User: The target is the bacterial small ribosomal subunit protein uS8.

Target sequence: MMTDPIADMLTRIRNAAKVRKPDLTLPYSRMKLSIAQILVQEGFIAAVETRGENIKKELRLVLKYDGRESTIHGVSRVSTPGRRVYIGYKEIPQVRSGYGVAILSTPSGIMSGAQARKQKVGGELLCEVY

Starting minibinder: HNHEGMTREEKRERLAQLAQEIVFLYNLIKFYGNRAANGDFDDDDRQELIKYIRDFFEKLEEFQELLQQLQ

Here is the predicted structure of the unmutated complex.
Amino acid sequence: MMTDPIADMLTRIRNAAKVRKPDLTLPYSRMKLSIAQILVQEGFIAAVETRGENIKKELRLVLKYDGRESTIHGVSRVSTPGRRVYIGYKEIPQVRSGYGVAILSTPSGIMSGAQARKQKVGGELLCEVY
Amino acid sequence: HNHEGMTREEKRERLAQLAQEIVFLYNLIKFYGNRAANGDFDDDDRQELIKYIRDFFEKLEEFQELLQQLQ
Repeated sequence: MMTDPIADMLTRIRNAAKVRKPDLTLPYSRMKLSIAQILVQEGFIAAVETRGENIKKELRLVLKYDGRESTIHGVSRVSTPGRRVYIGYKEIPQVRSGYGVAILSTPSGIMSGAQARKQKVGGELLCEVY
Repeated sequence: HNHEGMTREEKRERLAQLAQEIVFLYNLIKFYGNRAANGDFDDDDRQELIKYIRDFFEKLEEFQELLQQLQ
């Protein structure tokens, strides 16, 4: 049983990027789609696609590389089931001097740290990608 | 919840932090609850809602305990 689907997603992305796969496939969830869409918007992956229906529904993430290097250099699972991290919008970190992205779960949906700061909403700091 | 060795000021700071987190949790529970009511609610959403509800009540209990200690 998977107790941290976000950590699983991030681990799979990191592993696929490490071996330079062109893409990867994950079981679908709205949460994972939302995170993947932020990664597309921020330029860390090339695309996200939804495939299939019902229990066979999947996400396909198309990875992005700059020459031989992945655009994703690292991922960090910040809030975990064992230690939840809740922050106000003023406390949202600037990831890697602005080269990375913070991803939050907020009452207005899952969004980037930049979007959360602009909307002046806080929430759970899910992860950081850089 | 272990508050041994905390000053009154430290307890007040913790109360303020808890209040902020409780409000975040209440609104997150409402968000996922609306998603459930609209039939747009998968297993990952369910797991998050359950965790937010558990966290909400745990922090509310700690808030009440600290408030009583400051009386």

Every structure and binding outcome discussed here is a computer prediction, not a measurement.

The first mutant combines D40E and D44T. The binder's loop residue Asp40 forms a salt bridge with the target's Arg30, while its Asp44 rests against the target's Pro5 and hydrogen-bonds to Ser29. What happens?

Reply: The mutant is predicted to bind more weakly. Glu40 only grazes Arg30, which pairs with the binder's Asp45 instead, and Thr44 touches Ser29 without the hydrogen bond. The binder's Asp42 also leaves Ser29. Loosening this polar network probably hurts, though neither mutation can be singled out.

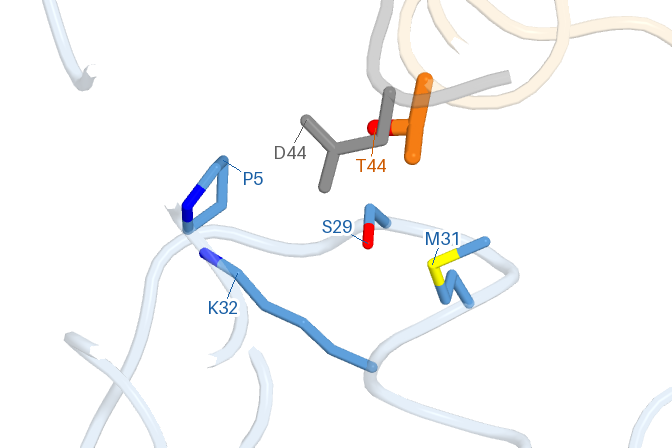
D44T beside the target's Pro5, Ser29, Met31 and Lys32, with the old side chain gray, the new one orange and target residues blue. These views use one predicted model apiece and draw its polar contacts as dashes; only those that persist from model to model count as bonds in the text.

User: What about Q20D with D55N? Gln20 just brushes the target's Gly88, and Asp55 has a salt bridge to its Arg84 and a hydrogen bond to its Tyr86.

Reply: Predicted binding falls sharply, and no reliable bound arrangement emerges. Asparagine lacks the charge that pairs with Arg84, a plausible cause, but Asp20 may contribute.

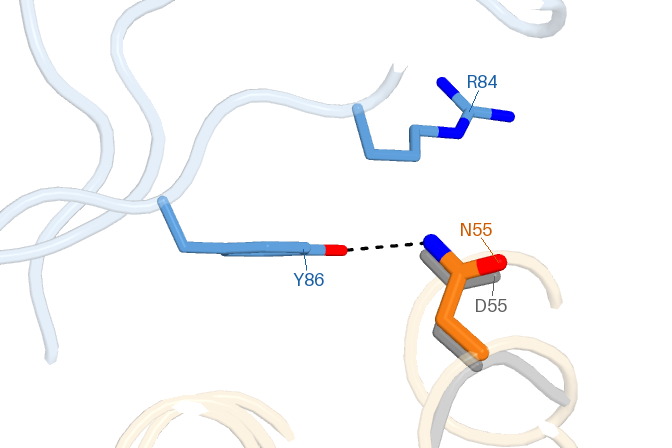
D55N with the target's Arg84 and Tyr86.

User: Next come F24Q and L28H, in the binder's first helix. Phe24 lies against the target's Ile87, Gly88 and Gly122, and Leu28 against its Thr106 and Pro107.

Reply: Together they are predicted to diminish binding greatly, leaving the binder's placement uncertain. Two hydrophobic side chains become more polar at once, which probably costs the helix its nonpolar grip.

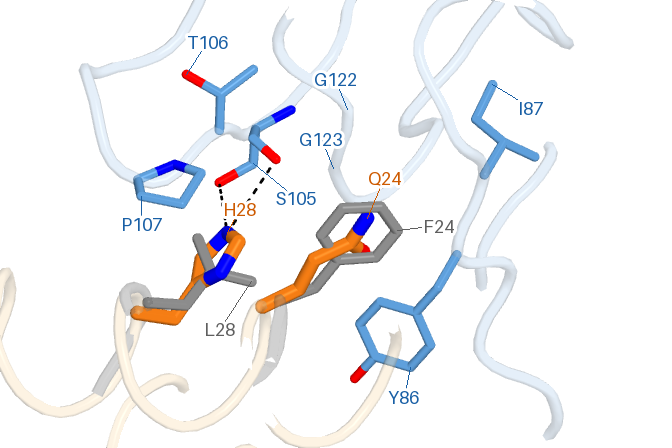
L28H and F24Q near the target's Tyr86, Ile87, Thr106, Pro107 and Gly122.

User: And F24M alone, replacing that same ring beside the target's Ile87, Gly88 and Gly122?

Reply: This is predicted to boost binding, so it becomes the best design so far. Met24 settles against the target's Tyr86, Gly122 and Gly123, and the binder's Tyr52 now reaches Tyr86 too. A flexible hydrophobic chain may fit this glycine-lined surface better than a rigid ring.

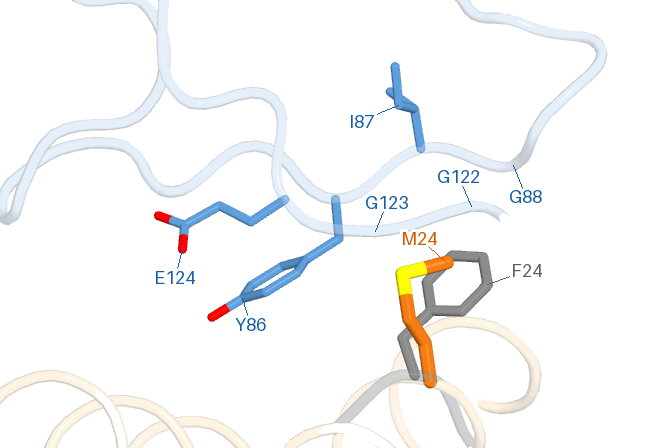
F24M among the target's Tyr86, Ile87, Gly88, Gly122 and Gly123.

User: Suppose we add D44E and E48A in the second helix. Asp44 contacts the target's Pro5 and Ser29, while Glu48 touches its Met31 and sits near its Glu124, another negative charge.

Reply: The mutant is predicted to bind more tightly, and both mutations carry forward. Glu44 keeps the old contacts and adds a salt bridge to the target's Lys32. Ala48 hardly reaches Met31, but it removes the charge next to Glu124. The new attraction, the relief from repulsion or both could account for the gain.

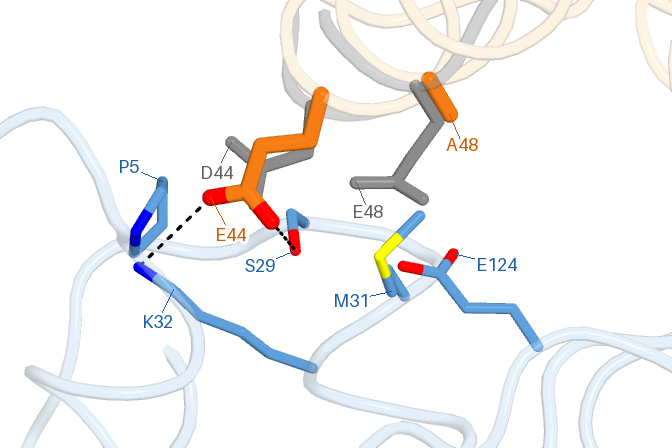
D44E and E48A with the target's Pro5, Ser29, Met31, Lys32 and Glu124.

User: How does R35W fare? The binder's Arg35 leans on the target's Arg30, although both are positive.

Reply: It is predicted to bind much more weakly. Trp35 turns up on a different patch, the target's Gly88 through Glu91, hydrogen-bonding to Glu91. The binder's Glu21, Asp40 and Tyr52 lose contacts with Tyr86, Arg30 and Glu124, respectively. The binder appears to have shifted, and the new contacts seem not to repay the losses.

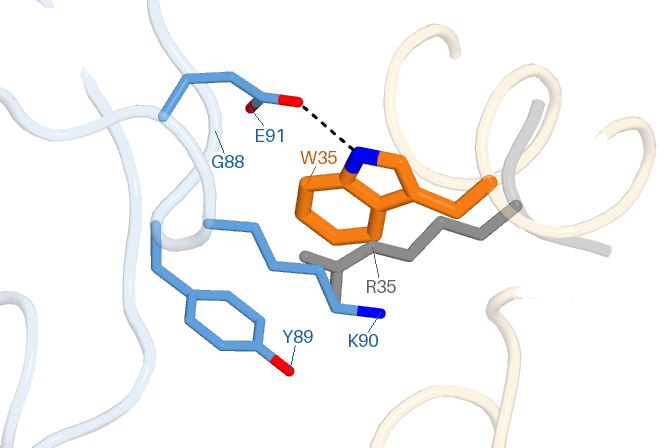
R35W by the target's Gly88, Tyr89, Lys90 and Glu91, with the old binder laid onto the new pose.

User: Now E44D with K51M. In the best design so far, Glu44 contacts the target's Pro5, Ser29 and Lys32, and Lys51 lies along its Arg84 while forming a salt bridge with its Glu124.

Reply: The pair is predicted to boost binding, and both are kept. Asp44 retains all of Glu44's contacts, including the Lys32 salt bridge. Met51 gives up Glu124 but nestles against the target's Met2, Pro81 and Arg84. The binder also gains hydrogen bonds from Tyr32 to Ser105 and from Gln47 to the Thr3 backbone, though its Glu21 leaves Tyr86 and its Arg54 approaches Arg84. Broader nonpolar packing at 51 is a likely reason, but that mutation is not tested alone.

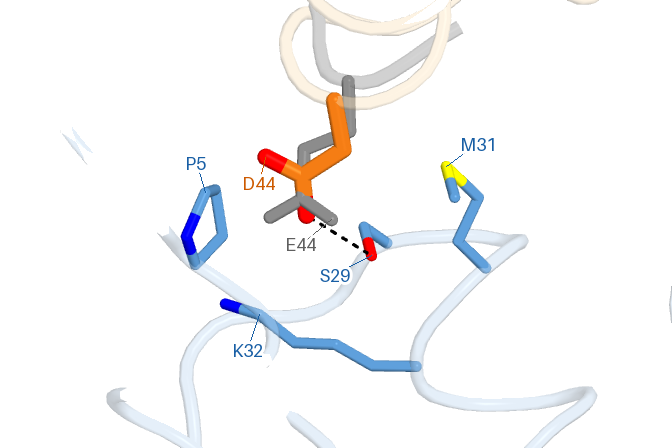
E44D beside the target's Pro5, Ser29, Met31 and Lys32.

User: What do M51Y and D55I do? Met51 touches the target's Met2, Pro81 and Arg84, and Asp55 bonds to its Arg84 and Tyr86.

Reply: Far weaker binding is predicted, with no dependable docking. Isoleucine can make neither of aspartate's polar bonds, and tyrosine may crowd the space methionine fills. Both mutants lacking Asp55 fare badly, though each carries a second mutation.

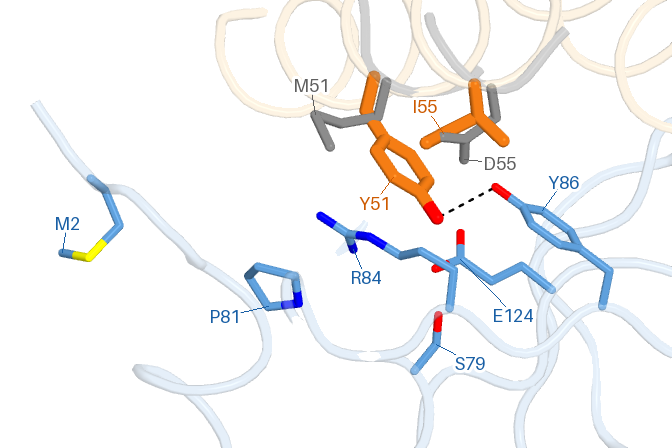
M51Y and D55I with the target's Met2, Pro81, Arg84 and Tyr86.

User: Consider L28E with D45E. Leu28 sits on the target's Thr106 and Pro107, while Asp45 only skims its Arg30 and Met31.

Reply: These are predicted to diminish binding severely. Glu28 still lies on Thr106 and Pro107, and Glu45 even gains a salt bridge with Arg30, but the binder's Tyr52 loses its packing against Glu124. Pressing a charge onto a largely nonpolar patch probably costs more than the new bridge returns.

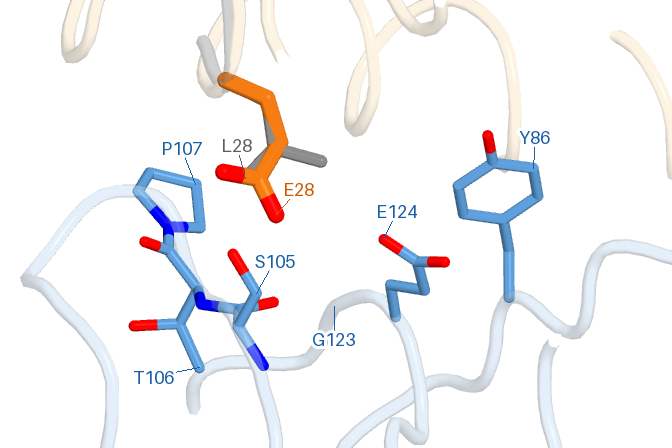
L28E near the target's Ser105, Thr106, Pro107 and Glu124.

User: Y32F removes the hydroxyl with which the binder's Tyr32 hydrogen-bonds to the target's Ser105. What follows?

Reply: Predicted binding is essentially unchanged, and Tyr32 stays. Phe32 makes only glancing contact with the target's Met31 and Ser105, so the hydrogen bond seems to add little.

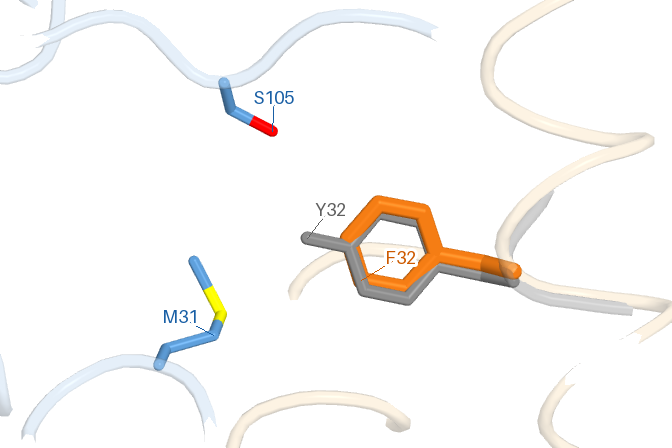
Y32F with the target's Met31 and Ser105.

User: And D42N? In the binder's loop, Asp42 touches the target's Ser29 and hydrogen-bonds to the backbone of its Arg30.

Reply: That mutant is predicted to bind more weakly. Asn42 loses both interactions and scarcely reaches Arg30. The shapes are similar, but a charged carboxylate is generally a stronger acceptor for a backbone NH, which may explain the difference.

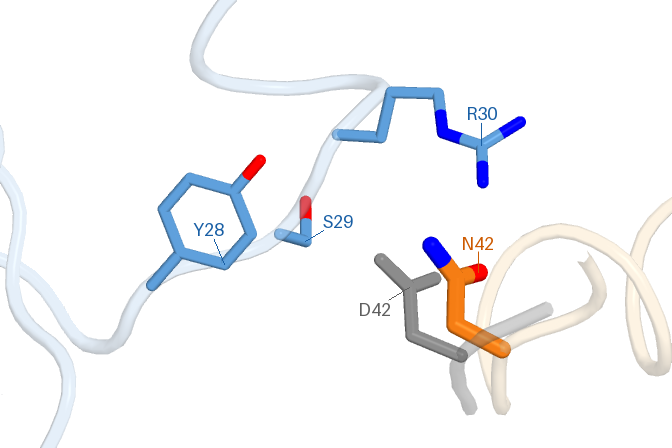
D42N beside the target's Tyr28, Ser29 and Arg30.

User: What about D44I? Asp44 rests on the target's Pro5, hydrogen-bonds to its Ser29 and forms a salt bridge with its Lys32.

Reply: It is predicted to bind about as well as the best design so far, which keeps Asp44. Ile44 loses both polar bonds but lies against Pro5, Ser29 and Met31. Hydrophobic contact apparently makes up the difference.

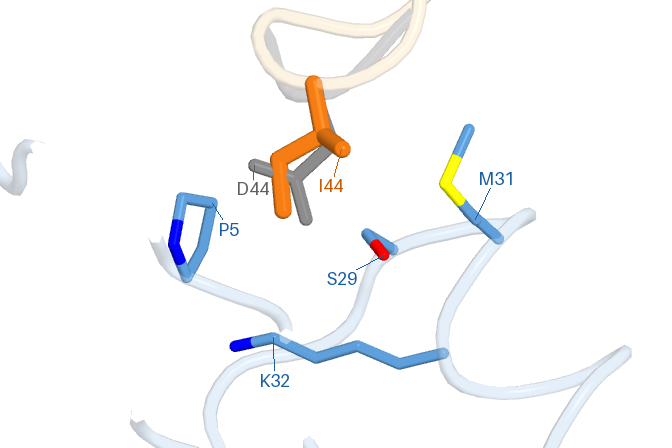
D44I among the target's Pro5, Ser29, Met31 and Lys32.

User: L28K puts a positive charge where leucine meets the target's Thr106 and Pro107. How does it do?

Reply: Alone, it is predicted to diminish binding drastically, and the binder finds no convincing position. Together with the histidine and glutamate mutants, this suggests that the patch needs a nonpolar partner.

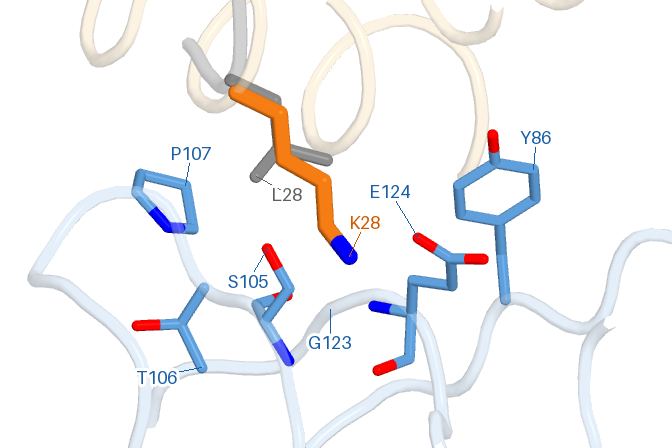
L28K near the target's Ser105, Thr106 and Pro107, with the mutant laid onto the earlier design's pose.

User: Then R54H? The binder's Arg54 hydrogen-bonds to the backbone of the target's Pro81 and sits near its positive Arg84.

Reply: The prediction shows no real change in binding, so Arg54 remains. His54 has no lasting contact with the target. Losing a hydrogen bond and a repulsion may cancel out, or neither may matter much.

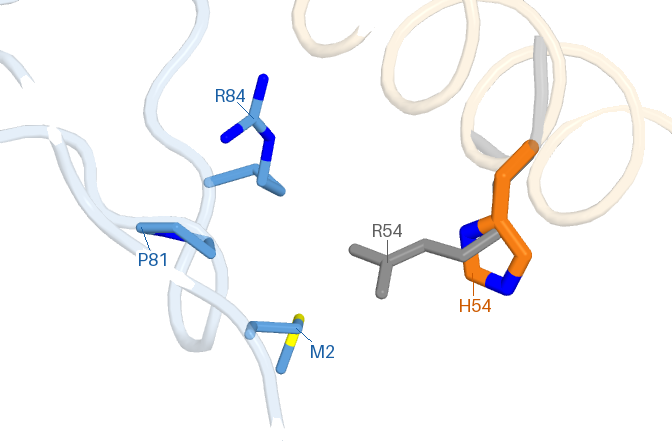
R54H with the target's Met2, Pro81 and Arg84.

User: Take M51K with Y52K. Met51 contacts the target's Met2, Pro81 and Arg84, while Tyr52 lies against its Tyr86 and Glu124 and hydrogen-bonds to Ser105 and Glu124.

Reply: The mutant is predicted to bind far more weakly. Lys51 keeps only Arg84, and the binder's Gln47 loses its bond to the Thr3 backbone. Lys52 touches Tyr86 and forms a salt bridge with Glu124, but drops the Ser105 bond. One ion pair seems a poor exchange for the packing of methionine and an aromatic ring.

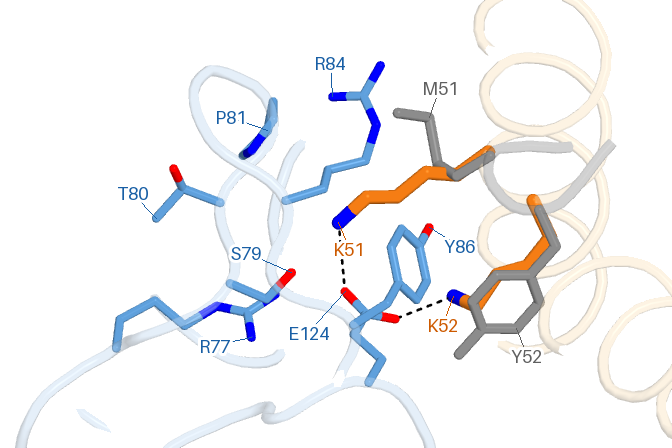
Y52K and M51K near the target's Pro81, Arg84, Tyr86 and Glu124.

User: What if R35W is paired with Y52V? Arg35 lies against the target's Arg30, and Tyr52 spans its Tyr86, Ser105 and Glu124.

Reply: Weaker binding is predicted. Here Trp35 rests on the target's Arg30 and Met31, while the small Val52 hardly reaches Tyr86. The binder's Asp40 trades its Arg30 salt bridge for a backbone hydrogen bond, and its Lys59 leaves Tyr86 as Leu28 arrives. Both Trp35 mutants lose that bridge, which may contribute. The contacts don't explain why this drop is milder than with R35W alone in an earlier design.

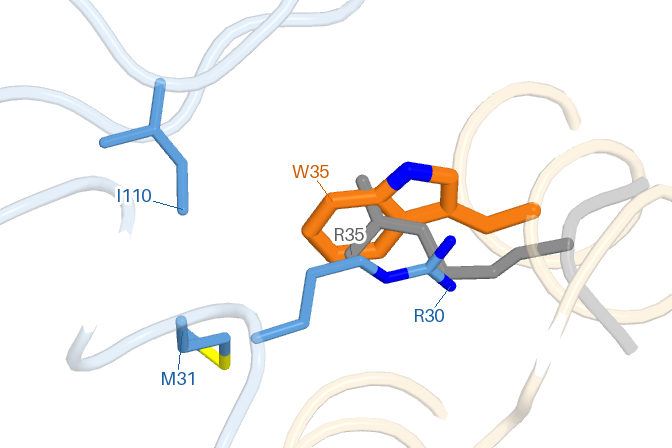
R35W beside the target's Arg30, Met31 and Ile110.

User: How about N27F with D40Q? Asn27 touches the target's Pro107, and Asp40 has the salt bridge to its Arg30.

Reply: They are predicted to diminish binding greatly, and no trustworthy complex results. Neutral glutamine cannot form the salt bridge, and phenylalanine may be too bulky beside Pro107. Either could be responsible.

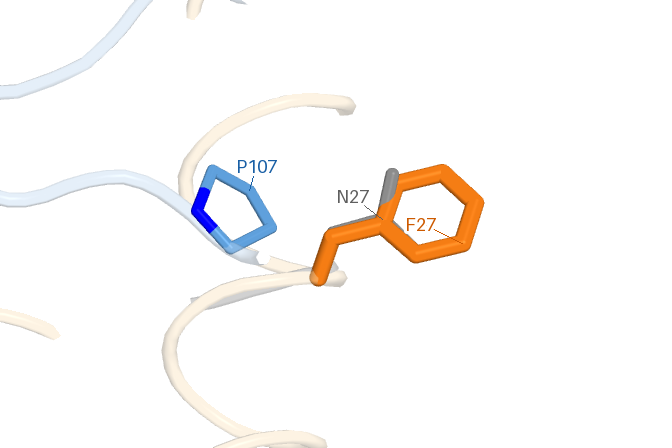
N27F by the target's Pro107, with the mutant laid onto the earlier design's pose.

User: Which design comes out best overall?

Reply: The one carrying F24M, E48A and K51M, with position 44 back at aspartate. It is predicted to bind far more tightly than the starting design.

Final sequence: HNHEGMTREEKRERLAQLAQEIVMLYNLIKFYGNRAANGDFDDDDRQALIMYIRDFFEKLEEFQELLQQLQ

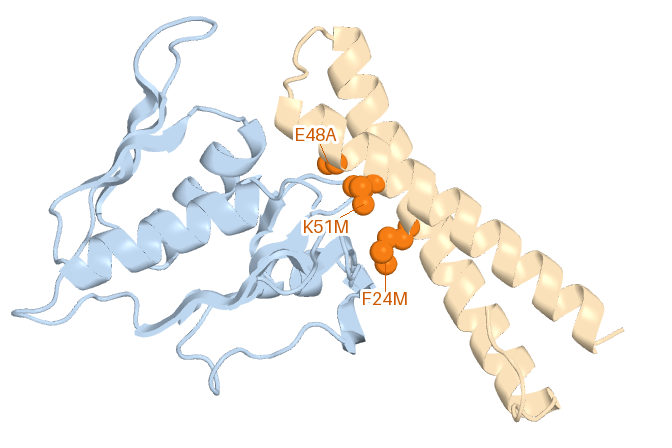
The final complex, with the target pale blue, the binder pale orange and side chains that differ from the start as orange spheres.

User: So what does this target want from a binder?

Reply: The predictions favor nonpolar packing supported by well-placed aspartates. On the binder's first helix, they favor flexible Met24 against the target's Tyr86, Gly122 and Gly123, and hydrophobic Leu28 on Thr106 and Pro107. In the loop, they favor Asp42 at the backbone of the target's Arg30 and Asp40 at its side chain.

On the second helix, they favor small, neutral Ala48 near the target's Glu124, Met51 against Met2 and Pro81, Tyr52 reaching Tyr86, Ser105 and Glu124, and Asp55 bonding to Arg84 and Tyr86. The case for these four, and for Asp40, rests on paired mutations and is less certain.

The binder's positions 32, 44 and 54 tolerate phenylalanine, isoleucine and histidine, respectively. The predictions argue against charged or polar residues at 28, tryptophan at 35, losing the ring at 52 and neutralizing the aspartates at 40, 42 or 55.